Biochemist: The target is a bacterial plasmid stabilization protein: MSKPLQVEVSALAAAQILAAEAWWRLNRPKAPNAIREELERASSLLATQPQIGTRARNVSLLGVRRLHLARIRYDVYYRVVAMPKQLEILAFWHTSRGINPPI

The starting binder is a nanobody, numbered sequentially along its chain: EVQLVESGGGLVQAGESLRLSCAASGSISGFNSIGWYRQPPGKQREGVAAILKDGDIEYAESVKGRFAISKANAKNTVYLQMNSLRPEDTAVYYCKVLIHSTAYWGQGTQVTVSS

Computed backbone of the complex, before any changes:
């Protein structure tokens, strides 16, 4: 069984997650924790299987992948870095925005 | 919030040693990783050494055998022993702790190694 990668959330992604959580709580009150629930599930999954997302060609950074979270309609942008080897969550981006995340 | 303060940097000659300290002002008991990064002049910040929550230690290839990371739990402090220093080790050295997916960084301490 492979060891789970440590997960770091960038300052940009953290701000995007907070904004998404606040919006969700106000606009989707019947499932107020959906953002947190989906992100926890996604982070756990990516920590052991970082290859499951698709290659992100819509951003400037190299090596970025994205995972679509259909329940909440967000993409998680992430990459694996070396030393220490870990997963970086780089952006948390609603799929209906007309612009790419600024990474 | 965790505040990190590095100390122990300075000017040394090649072949000499330095020990860096990183004192944490808040609890680091829940860390996922803790370690040292450095930013050489005009270059991107790079990882040097880290202790993971399971106790595994990772080093950059360029410092293996010369640098040693350690942690004093009772003092809430992380150390980097740097032996056999080379001019290419010249950089600002930063302490970093990863807690619940959030990175906390110190302000850095300058290490300069003259030939």
């Amino acid at each position: 069984m492979s060891k789970p990668l440590q997960v770091e959330v960038s300052a940009l992604a953290a701000a995007q997650i907070l904004a998404a959580e606040a919006w969700w709580r106000l606009n989707r009150p019947k499932a107020p924790n959906a953002i947190r629930e989906e992100l926890e599930r996604a982070s756990s999954l990516l920590a052991t299987q970082p290859q499951i997302g698709t290659r992100a060609r819509n951003v400037s950074l190299l090596g970025v992948r994205r995972l679509h979270l259909a329940r909440i309609r967000y993409d998680v942008y992430y990459r694996v870095v070396a030393m220490p080897k870990q997963l970086e969550i780089l952006a948390f981006w609603h799929t209906s925005r007309g612009i790419n995340p600024p990474i | 919030e965790v505040q990190l303060v590095e100390s122990g940097g300075g000017l040394v000659q090649a072949g000499e040693s330095l020990r860096l300290s990183c004192a944490a002002s808040g609890s680091i008991s829940g860390f996922n990783s803790i370690g040292w990064y450095r930013q050489p002049p005009g270059k991107q910040r790079e990882g040097v050494a880290a202790i993971l929550k399971d106790g595994d230690i990772e080093y950059a290839e360029s410092v293996k055998g010369r640098f040693a990371i350690s942690k004093a739990n009772a003092k809430n402090t992380v150390y980097l022993q740097m032996n056999s220093l080379r001019p290419e080790d010249t950089a600002v050295y930063y302490c970093k702790v990863l807690i619940h997916s959030t990175a906390y960084w110190g302000q850095g301490t300058q290490v300069t190694v003259s030939s």

Where do they meet?

Structural biologist: On the target's strand at V7, E8 and V9, and on loops carrying K3, Q6, P84 and K85. The binder's CDR3 lies along the strand, CDR2 faces the loops, and N32 in CDR1 touches Q6. The structures and each variant's binding change are a model's predictions, not measurements.

Biochemist: What happens with L52Y in CDR2 and S101F in CDR3?

Structural biologist: Computed binding goes up, making this the best design so far. L52 only grazed the target, whereas tyrosine rests against Q6 and hydrogen-bonds to the K85 backbone. F101 gives up serine's hydrogen bond to target V7 but packs against V7 and V9, keeping the backbone pairing with V9. Binder Y37 and E58 also gain contacts with P84 and M83, respectively. Either mutation could be responsible.

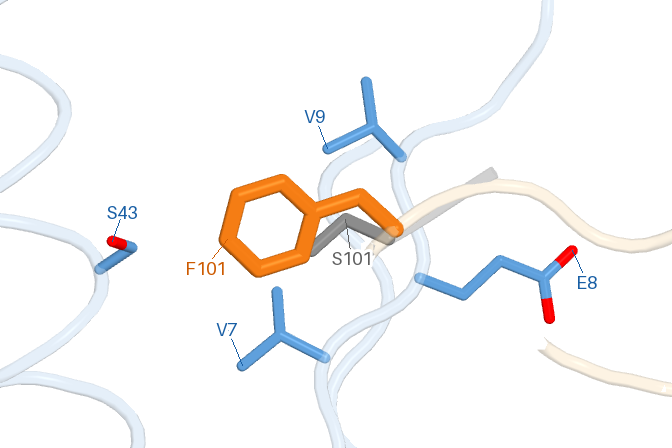
S101F beside target V7, E8 and V9, with the old side chain gray, the new one orange and target residues blue. Only one of the repeated predictions is pictured each time, with dashes for its possible hydrogen bonds; the text counts only contacts that most of the models share.

Biochemist: Building on that, what about Y52W and F101Y?

Structural biologist: The pair is predicted to be damaging. Tryptophan lies against target Q6, P84 and K85 but loses the hydrogen bond to the K85 backbone. Y101 keeps phenylalanine's contacts, so the missing bond is the likelier cause.

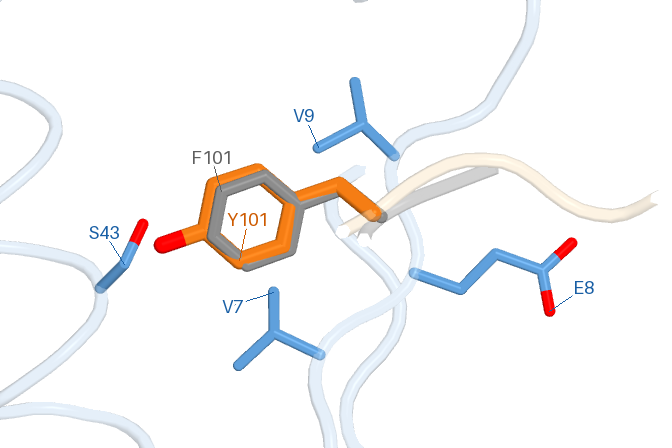
F101Y near target V7, E8 and V9.

Biochemist: And F101Y with K96N, also in CDR3?

Structural biologist: Computed binding falls sharply, and the model cannot place the binder reliably. K96 formed a salt bridge with target E8, which neutral asparagine cannot do. Since Y101 kept its contacts in the previous design, I suspect the lost charge.

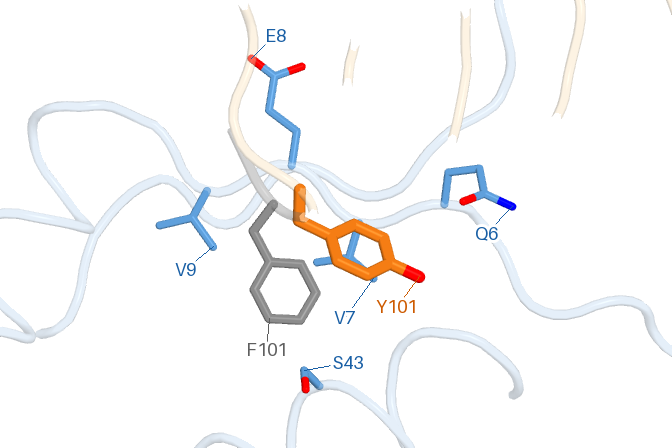
F101Y laid onto the earlier design's pose, near target V7, E8 and V9.

Biochemist: How about Y52Q and F101V?

Structural biologist: These are predicted to be advantageous, and both carry forward in the best design so far. Glutamine keeps the hydrogen bond to the target's K85 backbone without packing on Q6. Valine keeps the contacts with V7 and V9, and its branched shape generally suits strands. Neither ring seems necessary, though the contacts alone don't explain the gain.

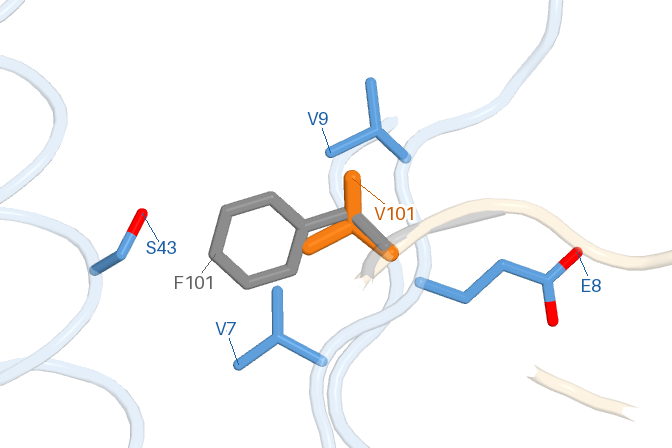
F101V beside target V7, E8 and V9.

Biochemist: What does Q52Y do alongside D56N in CDR2?

Structural biologist: Computed binding goes down. Tyrosine regains the contact with target Q6 and still bonds to K85, but N56 only brushes K3, where aspartate made a salt bridge. Losing that charge plausibly hurts, although the tyrosine may contribute.

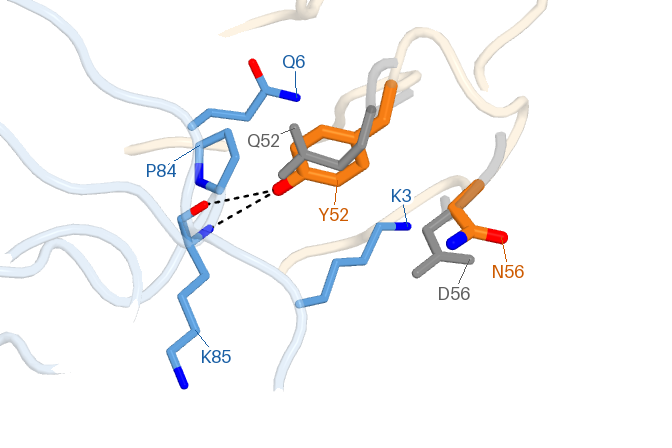
Q52Y and D56N with target K3, Q6, P84 and K85.

Biochemist: What about E58N in CDR2, with V101L?

Structural biologist: That is predicted to be severely damaging. E58 lay against target M83 and P84 and hydrogen-bonded to the K85 backbone, while the shorter asparagine retains only M83. Leucine preserves valine's contacts, which points toward position 58. Binder N32 gains a hydrogen bond to Q6, apparently without compensating.

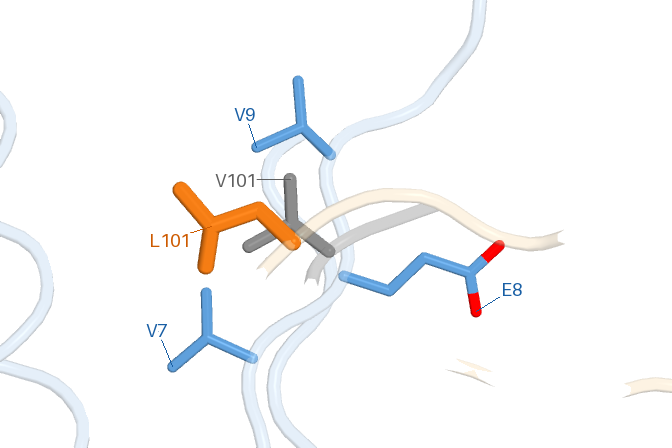
V101L beside target V7, E8 and V9.

Biochemist: Suppose we combine D54W in CDR2 with K96Y.

Structural biologist: Computed binding drops steeply, and the binder adopts a different pose. The salt bridges from D54 to target K3 and from K96 to target E8 both disappear. W54 finds no stable partner, and Y96 lands on target L18. Those charge pairs probably help set the orientation.

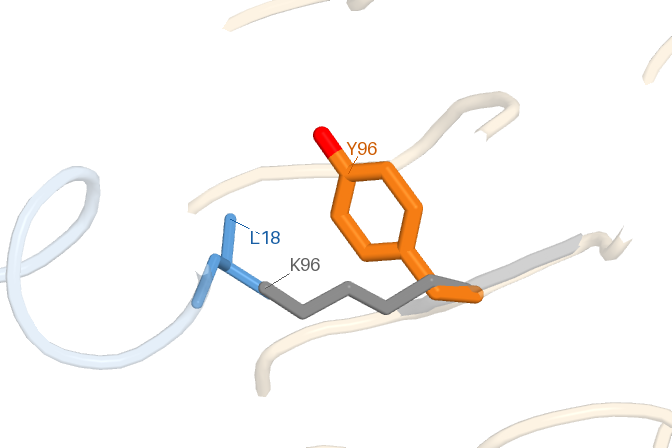
K96Y near target L18, with the old binder laid onto the new pose.

Biochemist: And E58L with A103P in CDR3?

Structural biologist: The prediction is heavy damage, with no trustworthy pose. Leucine's side chain cannot replace glutamate's hydrogen bond to the target's K85 backbone. A103 sat against target E8, and proline may distort the backbone there. The two effects can't be separated.

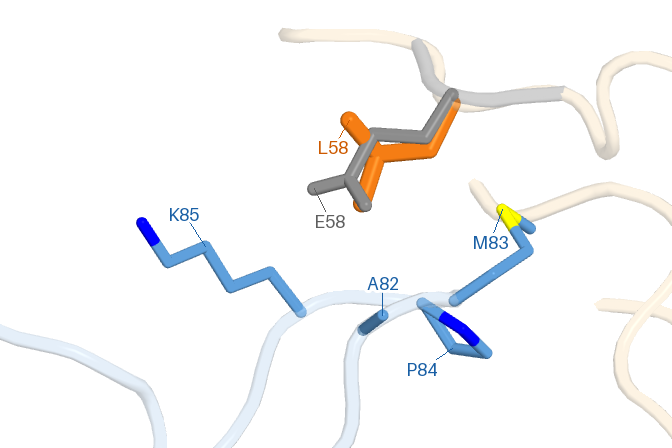
E58L laid onto the earlier design's pose, near target M83, P84 and K85.

Biochemist: What comes of A50W in CDR2 and H100I in CDR3?

Structural biologist: Computed binding goes far down, and the binder's placement becomes uncertain. A50 nestled against target P84, where tryptophan may simply not fit. H100 made only glancing contact with V7, so crowding at 50 is my guess, though isoleucine could alter the loop.

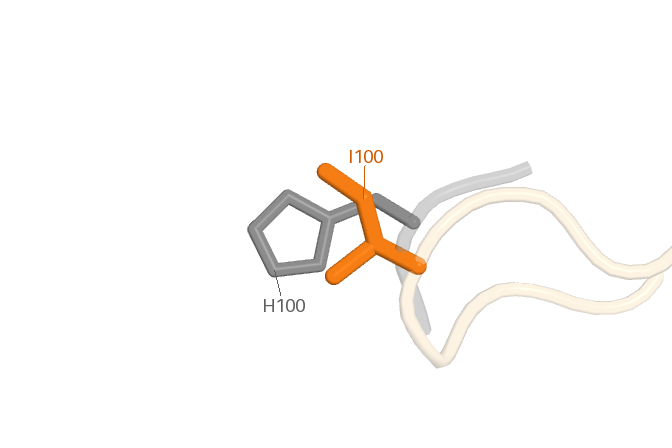
H100I laid onto the earlier design's pose, with no target residue close enough to draw.

Biochemist: What about the CDR2 neighbors K53M and D54N?

Structural biologist: Together they are predicted to be damaging. Position 53 scarcely reaches target Q6 as either residue. Asparagine at 54 resembles aspartate in shape but loses the salt bridge and packing with K3, which suggests that the charge matters. Binder N32 picks up its hydrogen bond to Q6 here too.

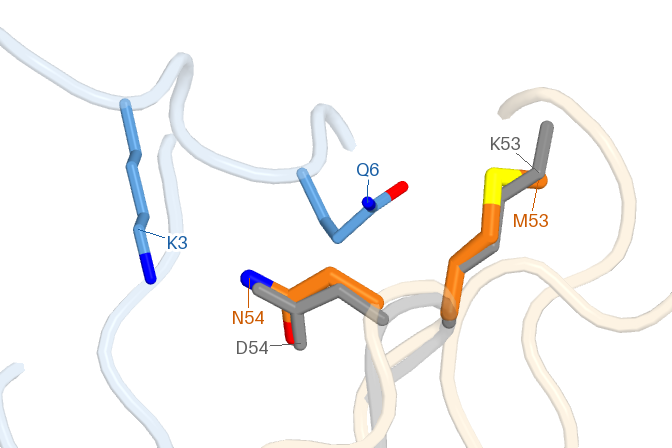
K53M and D54N with target K3 and Q6.

Biochemist: How do A50V and K96R fare?

Structural biologist: There is a large fall in computed binding. Arginine keeps the salt bridge to target E8 and adds a hydrogen bond to Q86, valine touches M83 as well as P84, and binder N32 bonds to Q6. However, binder Q52 and E58 both lose their hydrogen bonds to the K85 backbone. Extra bulk at either position may push that target loop out of reach.

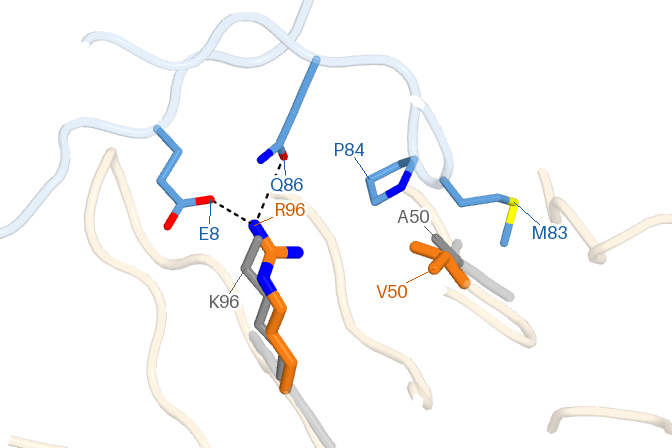
A50V and K96R with target E8, M83, P84 and Q86.

Biochemist: And Q52L with D54N?

Structural biologist: This design is predicted to be strongly damaging. Leucine loses the hydrogen bond to target K85 and just skims P84, while N54 again lacks the K3 salt bridge. Binder Y37, E58 and A103 also lose their packing against P84, M83 and E8, respectively. The drop exceeds that of D54N with K53M, hinting that the bond from 52 counts.

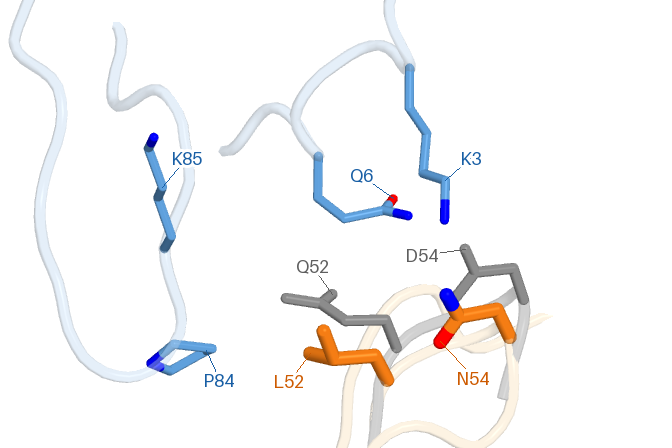
Q52L and D54N with target K3, Q6, P84 and K85.

Biochemist: What happens with E58M and K96L?

Structural biologist: Computed binding plunges, leaving no dependable pose. Both replacements are hydrophobic, so neither is suited to the old polar roles, the hydrogen bond to the target's K85 backbone and the salt bridge to E8. Either loss might be enough.

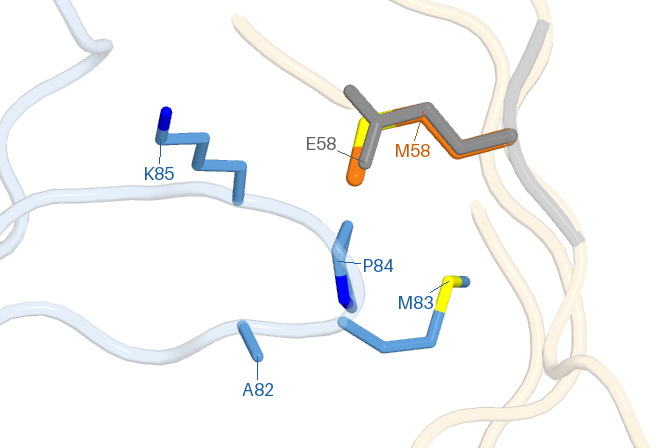
E58M laid onto the earlier design's pose, near target M83, P84 and K85.

Biochemist: And K96L with L98N, both in CDR3?

Structural biologist: Severe damage is predicted, and the model settles on no clear arrangement. Both original residues met target E8, lysine through charge and leucine through packing. These mutations remove the charge and shrink the nonpolar surface, probably leaving E8 poorly accommodated.

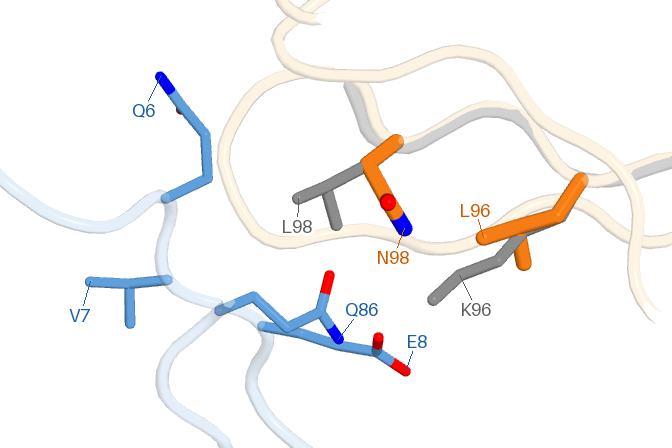
K96L and L98N laid onto the earlier design's pose, near target E8 and Q86.

Biochemist: What about E58H and V101F?

Structural biologist: Computed binding declines steeply, again without a reliable pose. Phenylalanine at 101 packed against target V7 and V9 in an earlier design, so histidine is the stronger suspect. It may lack glutamate's reach and hydrogen-bonding geometry at the K85 backbone.

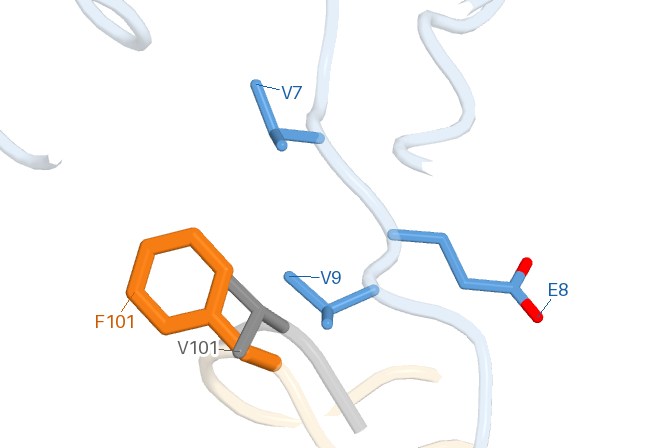
V101F laid onto the earlier design's pose, near target V7, E8 and V9.

Biochemist: How does L98I with V101P do?

Structural biologist: It is predicted to be very damaging, and the binder's position is unresolved. Proline has no backbone NH and fits strands poorly, so it could disrupt the pairing that V101 made with target V9. Isoleucine's different branching might also disturb the packing against E8.

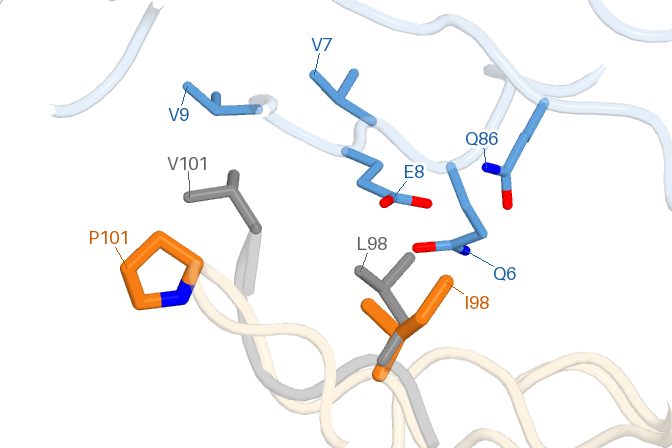
L98I and V101P laid onto the earlier design's pose, near target V7, E8 and V9.

Biochemist: Which design comes out best overall?

Structural biologist: The one carrying L52Q and S101V relative to the start, with higher computed binding and a confidently predicted interface: EVQLVESGGGLVQAGESLRLSCAASGSISGFNSIGWYRQPPGKQREGVAAIQKDGDIEYAESVKGRFAISKANAKNTVYLQMNSLRPEDTAVYYCKVLIHVTAYWGQGTQVTVSS

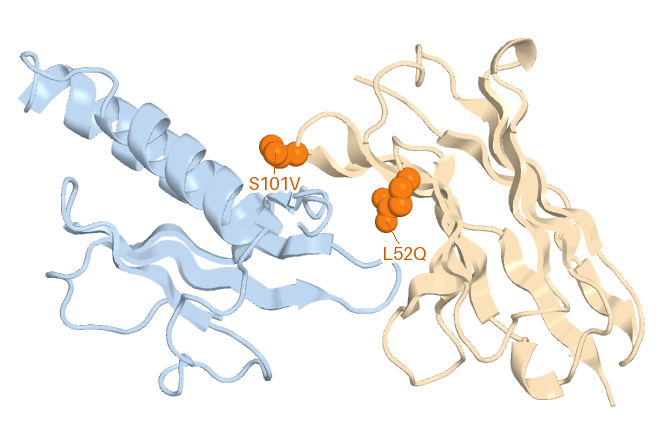
The whole final complex, with the target pale blue, the binder pale orange and the side chains that differ from the start as orange spheres.

Biochemist: So what does this target want from a binder?

Structural biologist: Every design changes two residues, so individual roles are inferred. Along the target's strand, the predictions favor a hydrophobic residue at binder position 101, valine in the best design, covering V7 and V9 while its backbone pairs with V9. They favor K96 opposite target E8, with L98 and A103 packed alongside.

At the target's loops, they favor the negative charges of binder D54 and D56 facing K3, and hydrogen bonds from Q52 and E58 to the K85 backbone. A small A50 sits against P84, together with framework Y37.

The predictions argue against removing those charges, adding bulk at 50, or putting proline at 101 or 103. Even arginine at 96 appears only in a much poorer design. Extra contacts do not seem to make up for losing the hydrogen bonds to K85.